# Side-chain changes at the interface of a minibinder with a UPF0225 protein

A tryptophan projecting from a helix was the landmark of the binding site on the target, UPF0225 protein NCTC10699_02324 from Pseudomonadota. The starting design, a 78-residue minibinder, surrounded it with aromatic and aliphatic side chains.

Target sequence: MSRITLKSTTLCPCQSGLHYGECCGQYHQQTHVPSAEALMRSRYCAFILHDIDYIIRTTAPAQQHLLDAQALSDWAQSTQWIGLEIVQNQTALSPKTAPIQHSRVAFNAFFMQQNQRQVHHENSLFVQIDGVWYFVDPTVPLPSNKQPCLCGSGKKFKHCCGGFLT

Starting binder sequence: NDDEEIKEILKKLKFFEKNQDDFGFDPGYGYYVLYLKIKKYYKKMSKKTRKKVLKLAEKVFKKRYPFLYEKIKKILNQ

The predicted pose of the binder on its target:
């Protein structure tokens, strides 16, 4: 269950056209990335590289304990991702003055299964907490609408992340 | 508690069915975990519940992850 090592001079698997070290590789050493799109690209690369720790620590903090690290590893090892295409980037779902920022990135990730090319389409939600972007995972248990939001802001879920998941 | 986990499986299947074309989920991971939960709890499901789970699983998995769907079908038809 080892992370795959990639030379910094290799073209980034996220297909940005940049070398890995100047693209996703710089973010794999930290959790601070400049945008939701950068985070999405770096998480795609982390799946390819089997960097499960990066996947977990870049998920919303309140959700991290709900993730199954072994299942993530097993899935990453069993899936051959062969391409990525950004479909739409909605980088500002909230006014710049809002204390919590949200963004969506829609993408197609291409993979091989049983010698057939398959497409995984996703319109991912991201939240910025104290200047750090995190993925919001809708597939783990979510708070009820009146409970505190999963982002840790203290706001009710329906008035924060929950408003973007309905 | 097993009943709550079975209720959660049904809730997630309905959520995936409703939202997977709009939202997508972290490259396949959510689908794989849902399959693992079905595998873990199917013996605790009533026959009525297994039929409902299989119907929803067809809508959620068959097109996108047919290999997982075939595993689910085999498990639930035991």

All structures and binding outcomes described here were predicted computationally, and none was measured.

In the starting model, that tryptophan, target W75, met binder Y32, Y65 and L68. Binder helix 1 lay along target P138 and T139, and the following loop reached toward target R43, F47 and W81. Each variant was built from and compared with the reference, meaning the best design up to that point.

## The central loop and its flanking helices

F25W/G28S/L68Q, applied to the starting design, yielded a far looser predicted binder. In the reference, binder F25 rested against target P138 and T139, G28 lay near target W75 and H120, and L68 in helix 4 covered W75. The variant could not be placed reliably, so its contacts were unknown. Crowding in the loop and loss of a nonpolar partner for W75 were both plausible causes.

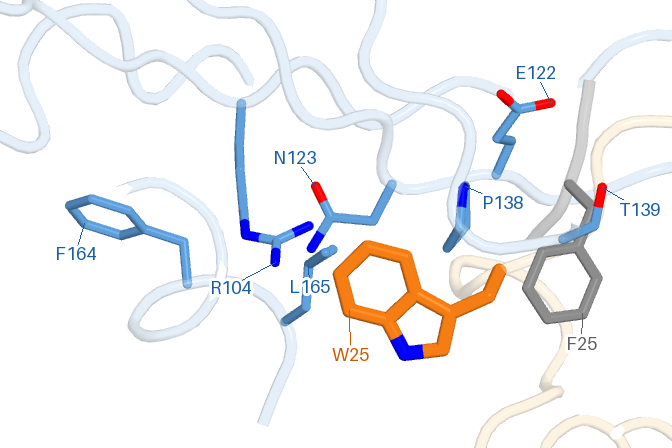
F25W, with the variant laid onto the earlier design's pose, showing the old side chain in gray, the new one in orange and target residues, including E122, P138 and T139, in blue. Each close-up shows one of several predicted models, with close polar atoms joined by dashes; the text counts only contacts that most of the models share.

For this binder, K12W/Y32I was predicted to hinder binding severely. Binder K12 had donated a hydrogen bond to the backbone of target T139, while Y32 in helix 2 had lain across target A71, D74 and W75. No dependable complex emerged. Isoleucine may have been too short to replace the ring, although the bulky tryptophan could equally have been responsible.

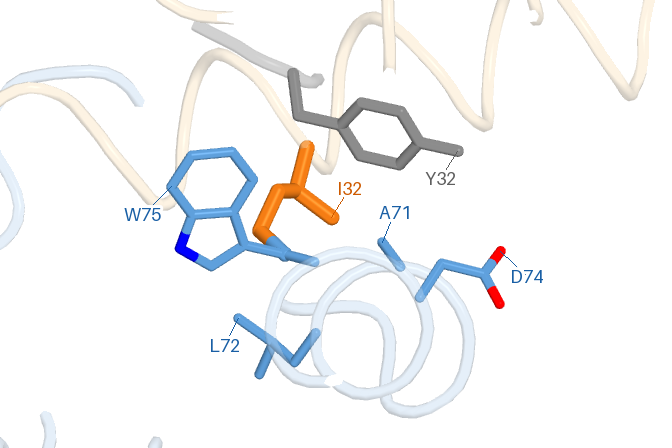
Y32I beside target A71, L72, D74 and W75.

The modelled consequence of D26G/F67D was strengthened binding. Binder D26 had formed a salt bridge with target R43 but also sat close to the acidic E122 and D137. Glycine gave up the bridge and removed that like-charge approach, possibly a favorable trade, and the backbone of binder F25 switched its hydrogen bond from target H120 to R43. In helix 4, D67 added hydrogen bonds to target Q113 and Q114. Neither change could be credited alone, and both were carried forward.

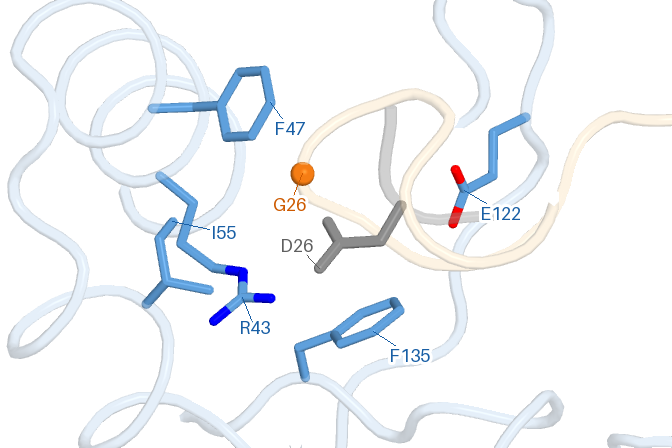
D26G among target R43, F47, E122 and F135.

The F25S/R64A mutant was expected to bind less avidly than this new reference. Binder F25 had by now settled among target M40, R43, Y44, F107 and F135. Serine hydrogen-bonded to target D137 and touched L67 instead, probably poor compensation for vacating a largely hydrophobic pocket. Position 64 in binder helix 3 made only glancing contact as either residue.

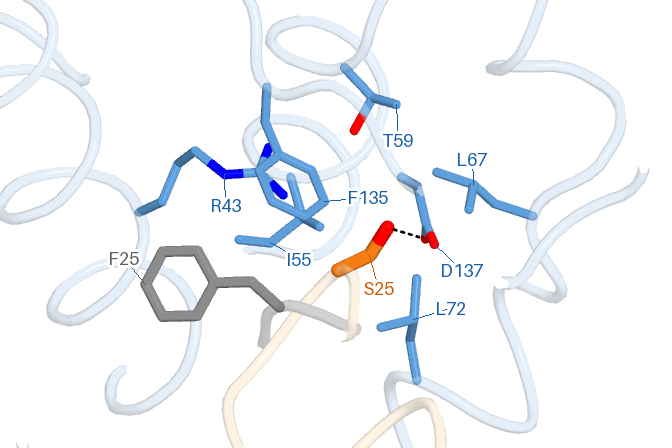
F25S with target R43, L67, F135 and D137.

Applied to the same reference, K12Y/Y32L/K63H gave a much looser computed binder. The changes removed the lysine that bonded to target T139, the ring lying against W75, and a helix 3 lysine that merely grazed Q118. The variant's position was too uncertain to interpret, but the result echoed the earlier joint replacement of binder K12 and Y32.

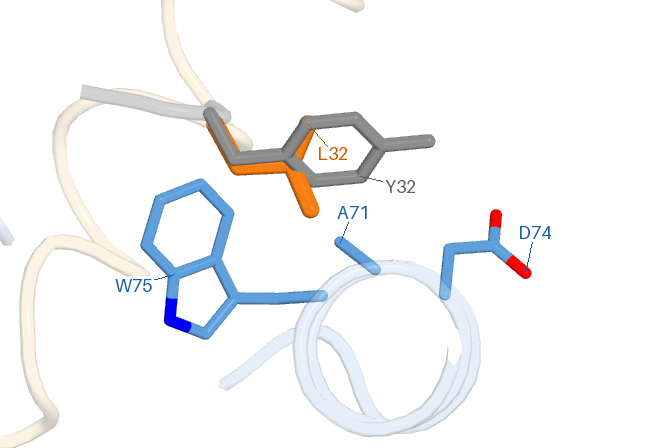
Y32L next to target A71, D74 and W75.

## The aromatic pocket and its rim

K12R/P27F/D67F helped predicted binding. Binder P27 had already touched target F47, W81 and A109. Phenylalanine kept these partners and extended to M40, R43, Y44 and F107, occupying the pocket previously used by binder F25, which returned to target P138 and T139. Binder R12 bonded to the backbone of P138, and the restored F67 met target W75 and Q113. Fuller occupation of the pocket was a likely contributor, though it was not isolated. This variant became the reference.

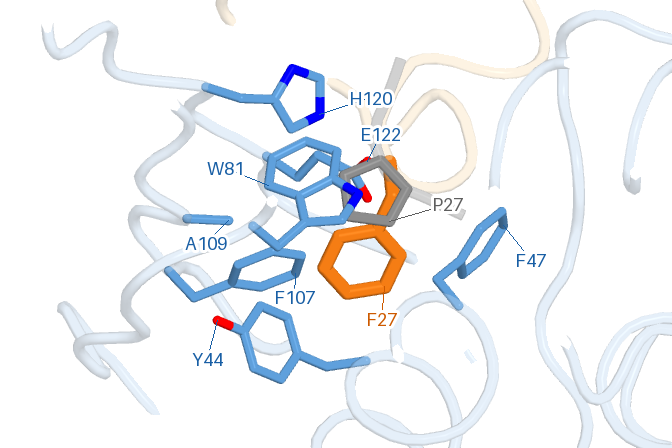
P27F among target Y44, F47, W81, F107 and A109.

The computed consequence of F16I/F23Q/Y29D was greatly weakened binding. Binder F16 had contacted target T139, and F23 had leaned on R104, L165 and T166. Binder Y29 had covered target L67, A71 and L72 while bonding to the backbone of D68. No trustworthy arrangement was obtained, but placing a carboxylate against that nonpolar patch would plausibly be costly.

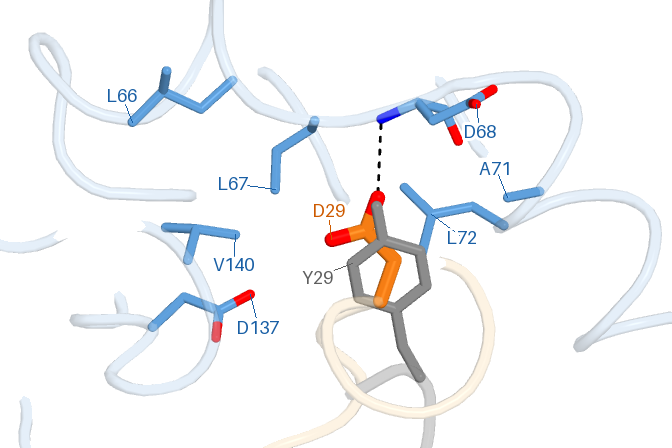
Y29D near target L67, D68, A71 and L72.

The F23Y/F27R mutant was predicted to bind far less avidly than the reference. Arginine lost the pocket contacts of binder F27 and only brushed target H120 and E122, suggesting that a charged group was a poor match for the aromatic lining. Binder Y23 also drew back from target R104 and L165, and Y65 lost its hydrogen bond to H120.

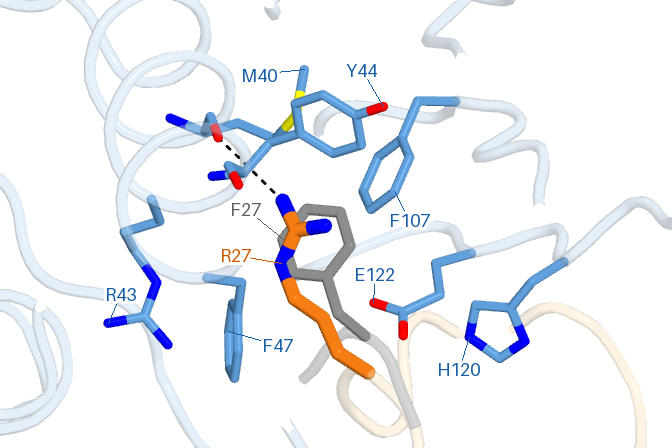
F27R with target Y44, F47, H120 and E122.

G30A yielded a binder equivalent to the reference in the prediction. The added methyl group in helix 2 reached target T139, which glycine had scarcely approached. Elsewhere, binder F23 gained a backbone hydrogen bond with target N123, while R12 lost its bond to P138. Alanine appeared to be tolerated but was not retained.

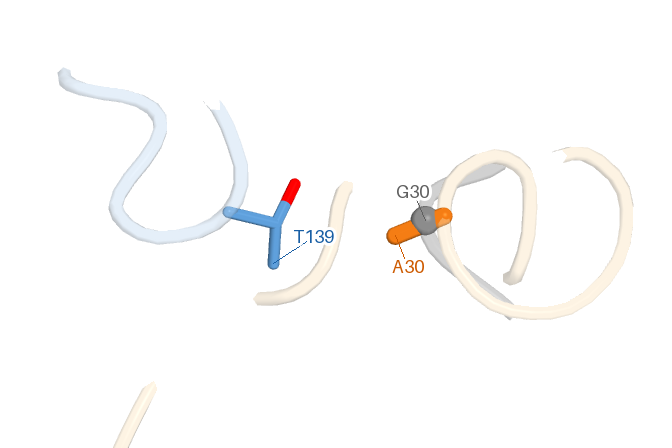
G30A beside target T139.

For this binder, F15D/F25R/L68A strongly hindered modelled binding. Binder D15 no longer reached target P138, A68 fell short of W75, and R25 kept contact with P138 but not T139. Binder R12 and F23 lost interactions as well. The simultaneous removal of nonpolar surface from several sites probably accounted for the decline.

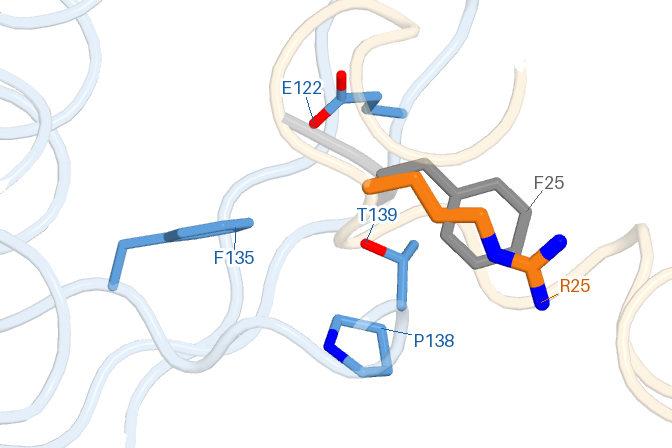
F25R near target E122, F135, P138 and T139.

The predicted consequence of Q20L/G26L was weakened binding. Binder L26 kept the backbone hydrogen bond to target E122 and added contacts with I55, L72 and F135, but neighboring F27 lost touch with target M40 and A109. The larger residue may therefore have shifted the ring in its pocket. Binder loop position 20 went from marginal contact with target H121 to no persistent contact.

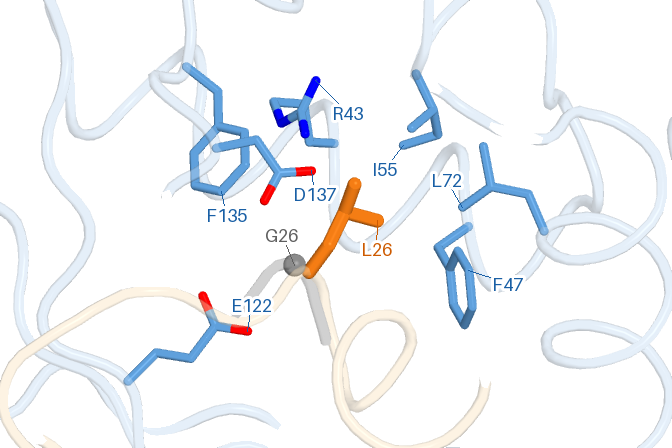
G26L among target I55, L72, E122 and F135.

## The edges of the interface

The F67Y mutant was expected to bind about as well as the reference. In helix 4, tyrosine lay against target Q114, whereas phenylalanine had met W75 and Q113. This polar edge seemed to accommodate a hydroxyl group without rewarding it, and F67 was kept.

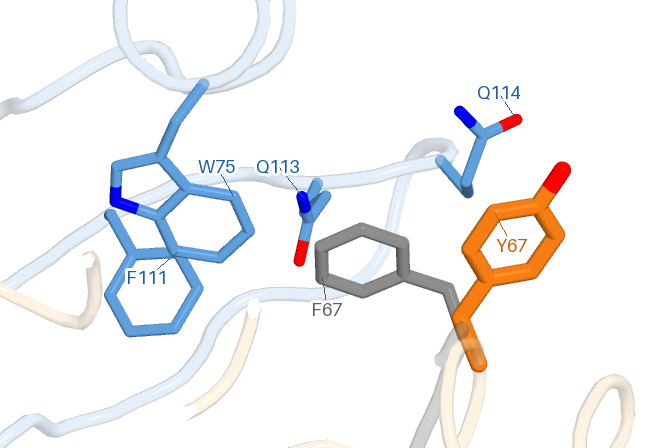
F67Y with target W75, F111, Q113 and Q114.

R12M/F16P, applied to helix 1, yielded a looser predicted binder. Methionine still touched target T139 but could not reproduce the arginine's hydrogen bond to the P138 backbone. Proline lost the contact that binder F16 had made with T139 and may also have distorted the helix. The backbone pairing of binder G24 with target N123 disappeared too.

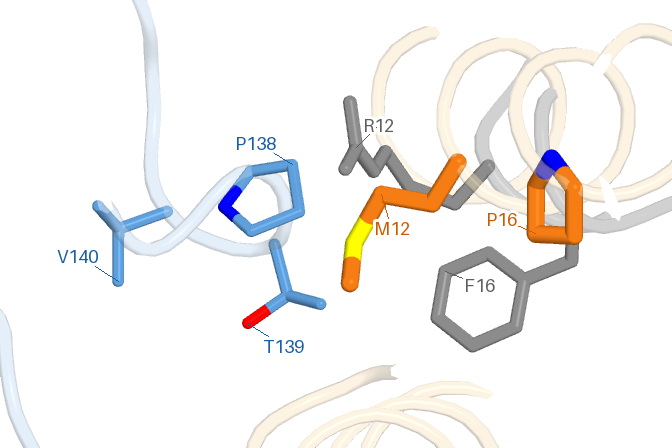
R12M/F16P alongside target P138, T139 and V140.

On its own, F23L helped computed binding. In the binder loop, phenylalanine had rested on target R104, L165 and T166. Leucine retained L165, added P138 and formed a backbone-to-backbone hydrogen bond with N123. The smaller hydrophobic side chain may have let the loop settle against the target strand. This change was carried into the reference.

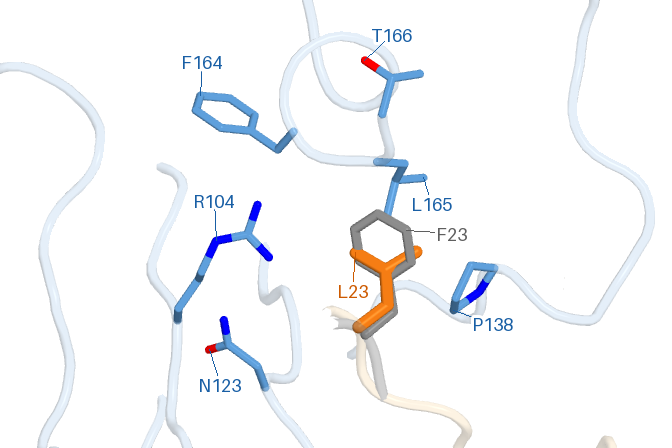
F23L among target R104, N123, P138 and L165.

The modelled consequence of N19W/G26S was preserved binding. Binder N19 in helix 1 had only skirted target L165, whereas tryptophan reached T166. Binder S26 kept the backbone bond to target E122, hydrogen-bonded to R43 and touched F135. The added contacts did not explain the unchanged outcome, and neither change was adopted.

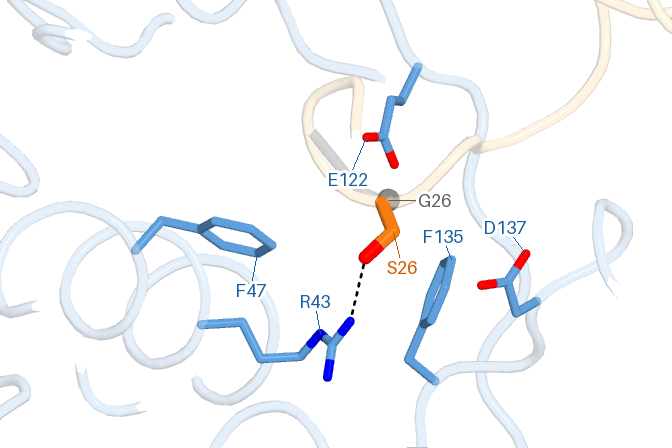
G26S with target R43, E122 and F135.

The F67Y mutant, now in the L23 background, was again predicted to bind much as the reference did. Tyrosine kept contact with target Q113 but gave up W75 and Q114, suggesting that the precise contacts of this ring mattered little. The reference was unchanged.

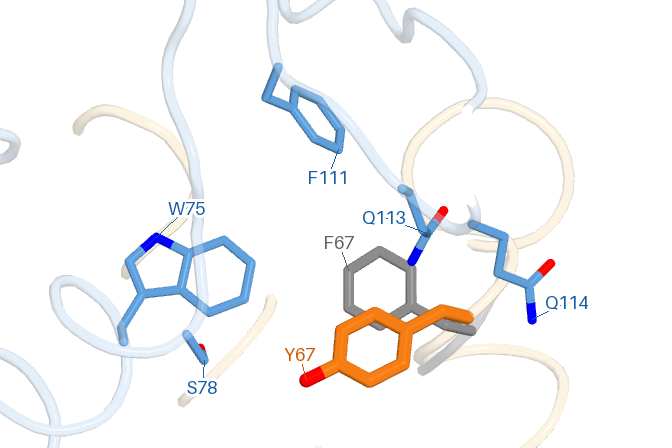
F67Y near target W75, S78, Q113 and Q114.

D22S/G28Q/F67Y yielded a far looser binder in the prediction. Binder loop position 22 remained peripheral, and Y67 again touched target Q113. Glutamine at binder position 28 formed hydrogen bonds with target H120 and E122, which glycine had only neared. However, binder L23 lost its interactions with target N123 and P138, and Y65 left F111. Since F67Y alone had been neutral, displacement of the loop by glutamine was a reasonable inference, although D22S could not be excluded.

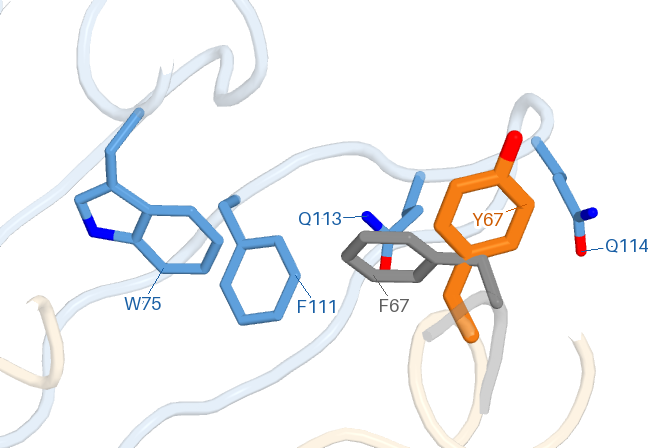
F67Y beside target W75, F111, Q113 and Q114.

## The complete interface

The best design was the variant that introduced F23L. It differed from the start by K12R/F23L/D26G/P27F, position 67 having returned to phenylalanine, and its predicted binding was far stronger, with a confidently modelled interface.

Final binder sequence: NDDEEIKEILKRLKFFEKNQDDLGFGFGYGYYVLYLKIKKYYKKMSKKTRKKVLKLAEKVFKKRYPFLYEKIKKILNQ

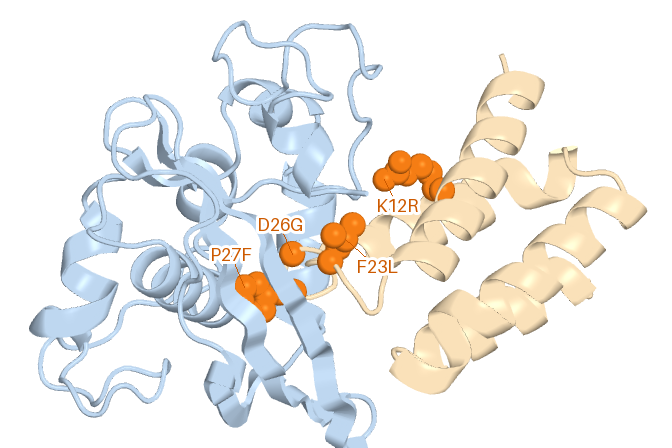
The whole final complex, with the target in pale blue, the binder in pale orange and side chains that differ from the start as orange spheres.

The predictions favored a binder loop that placed an aromatic ring, F27, in the pocket lined by target Y44, F47, W81 and F107, while its backbone bonded to target H120, E122 and N123. Leucine at binder position 23 was the only improvement shown in isolation. Small, uncharged residues suited position 26, and the favored designs kept phenylalanine at 25 and glycine at 28.

Around that loop, the predictions favored a hydrogen-bond donor at binder position 12, with F15 and F16 against target P138 and T139. They also favored binder Y29 on the nonpolar patch at target L67 and L72, and binder Y32, Y65 and L68 around target W75. Binder position 67 was comparatively permissive. On evidence from combined changes, the features to avoid were charge in the pocket or on the nonpolar patches, bulk at binder positions 26 and 28, proline in helix 1, and smaller side chains at positions 32 and 68. Extra hydrogen bonds brought no predicted benefit when the loop lost its existing fit.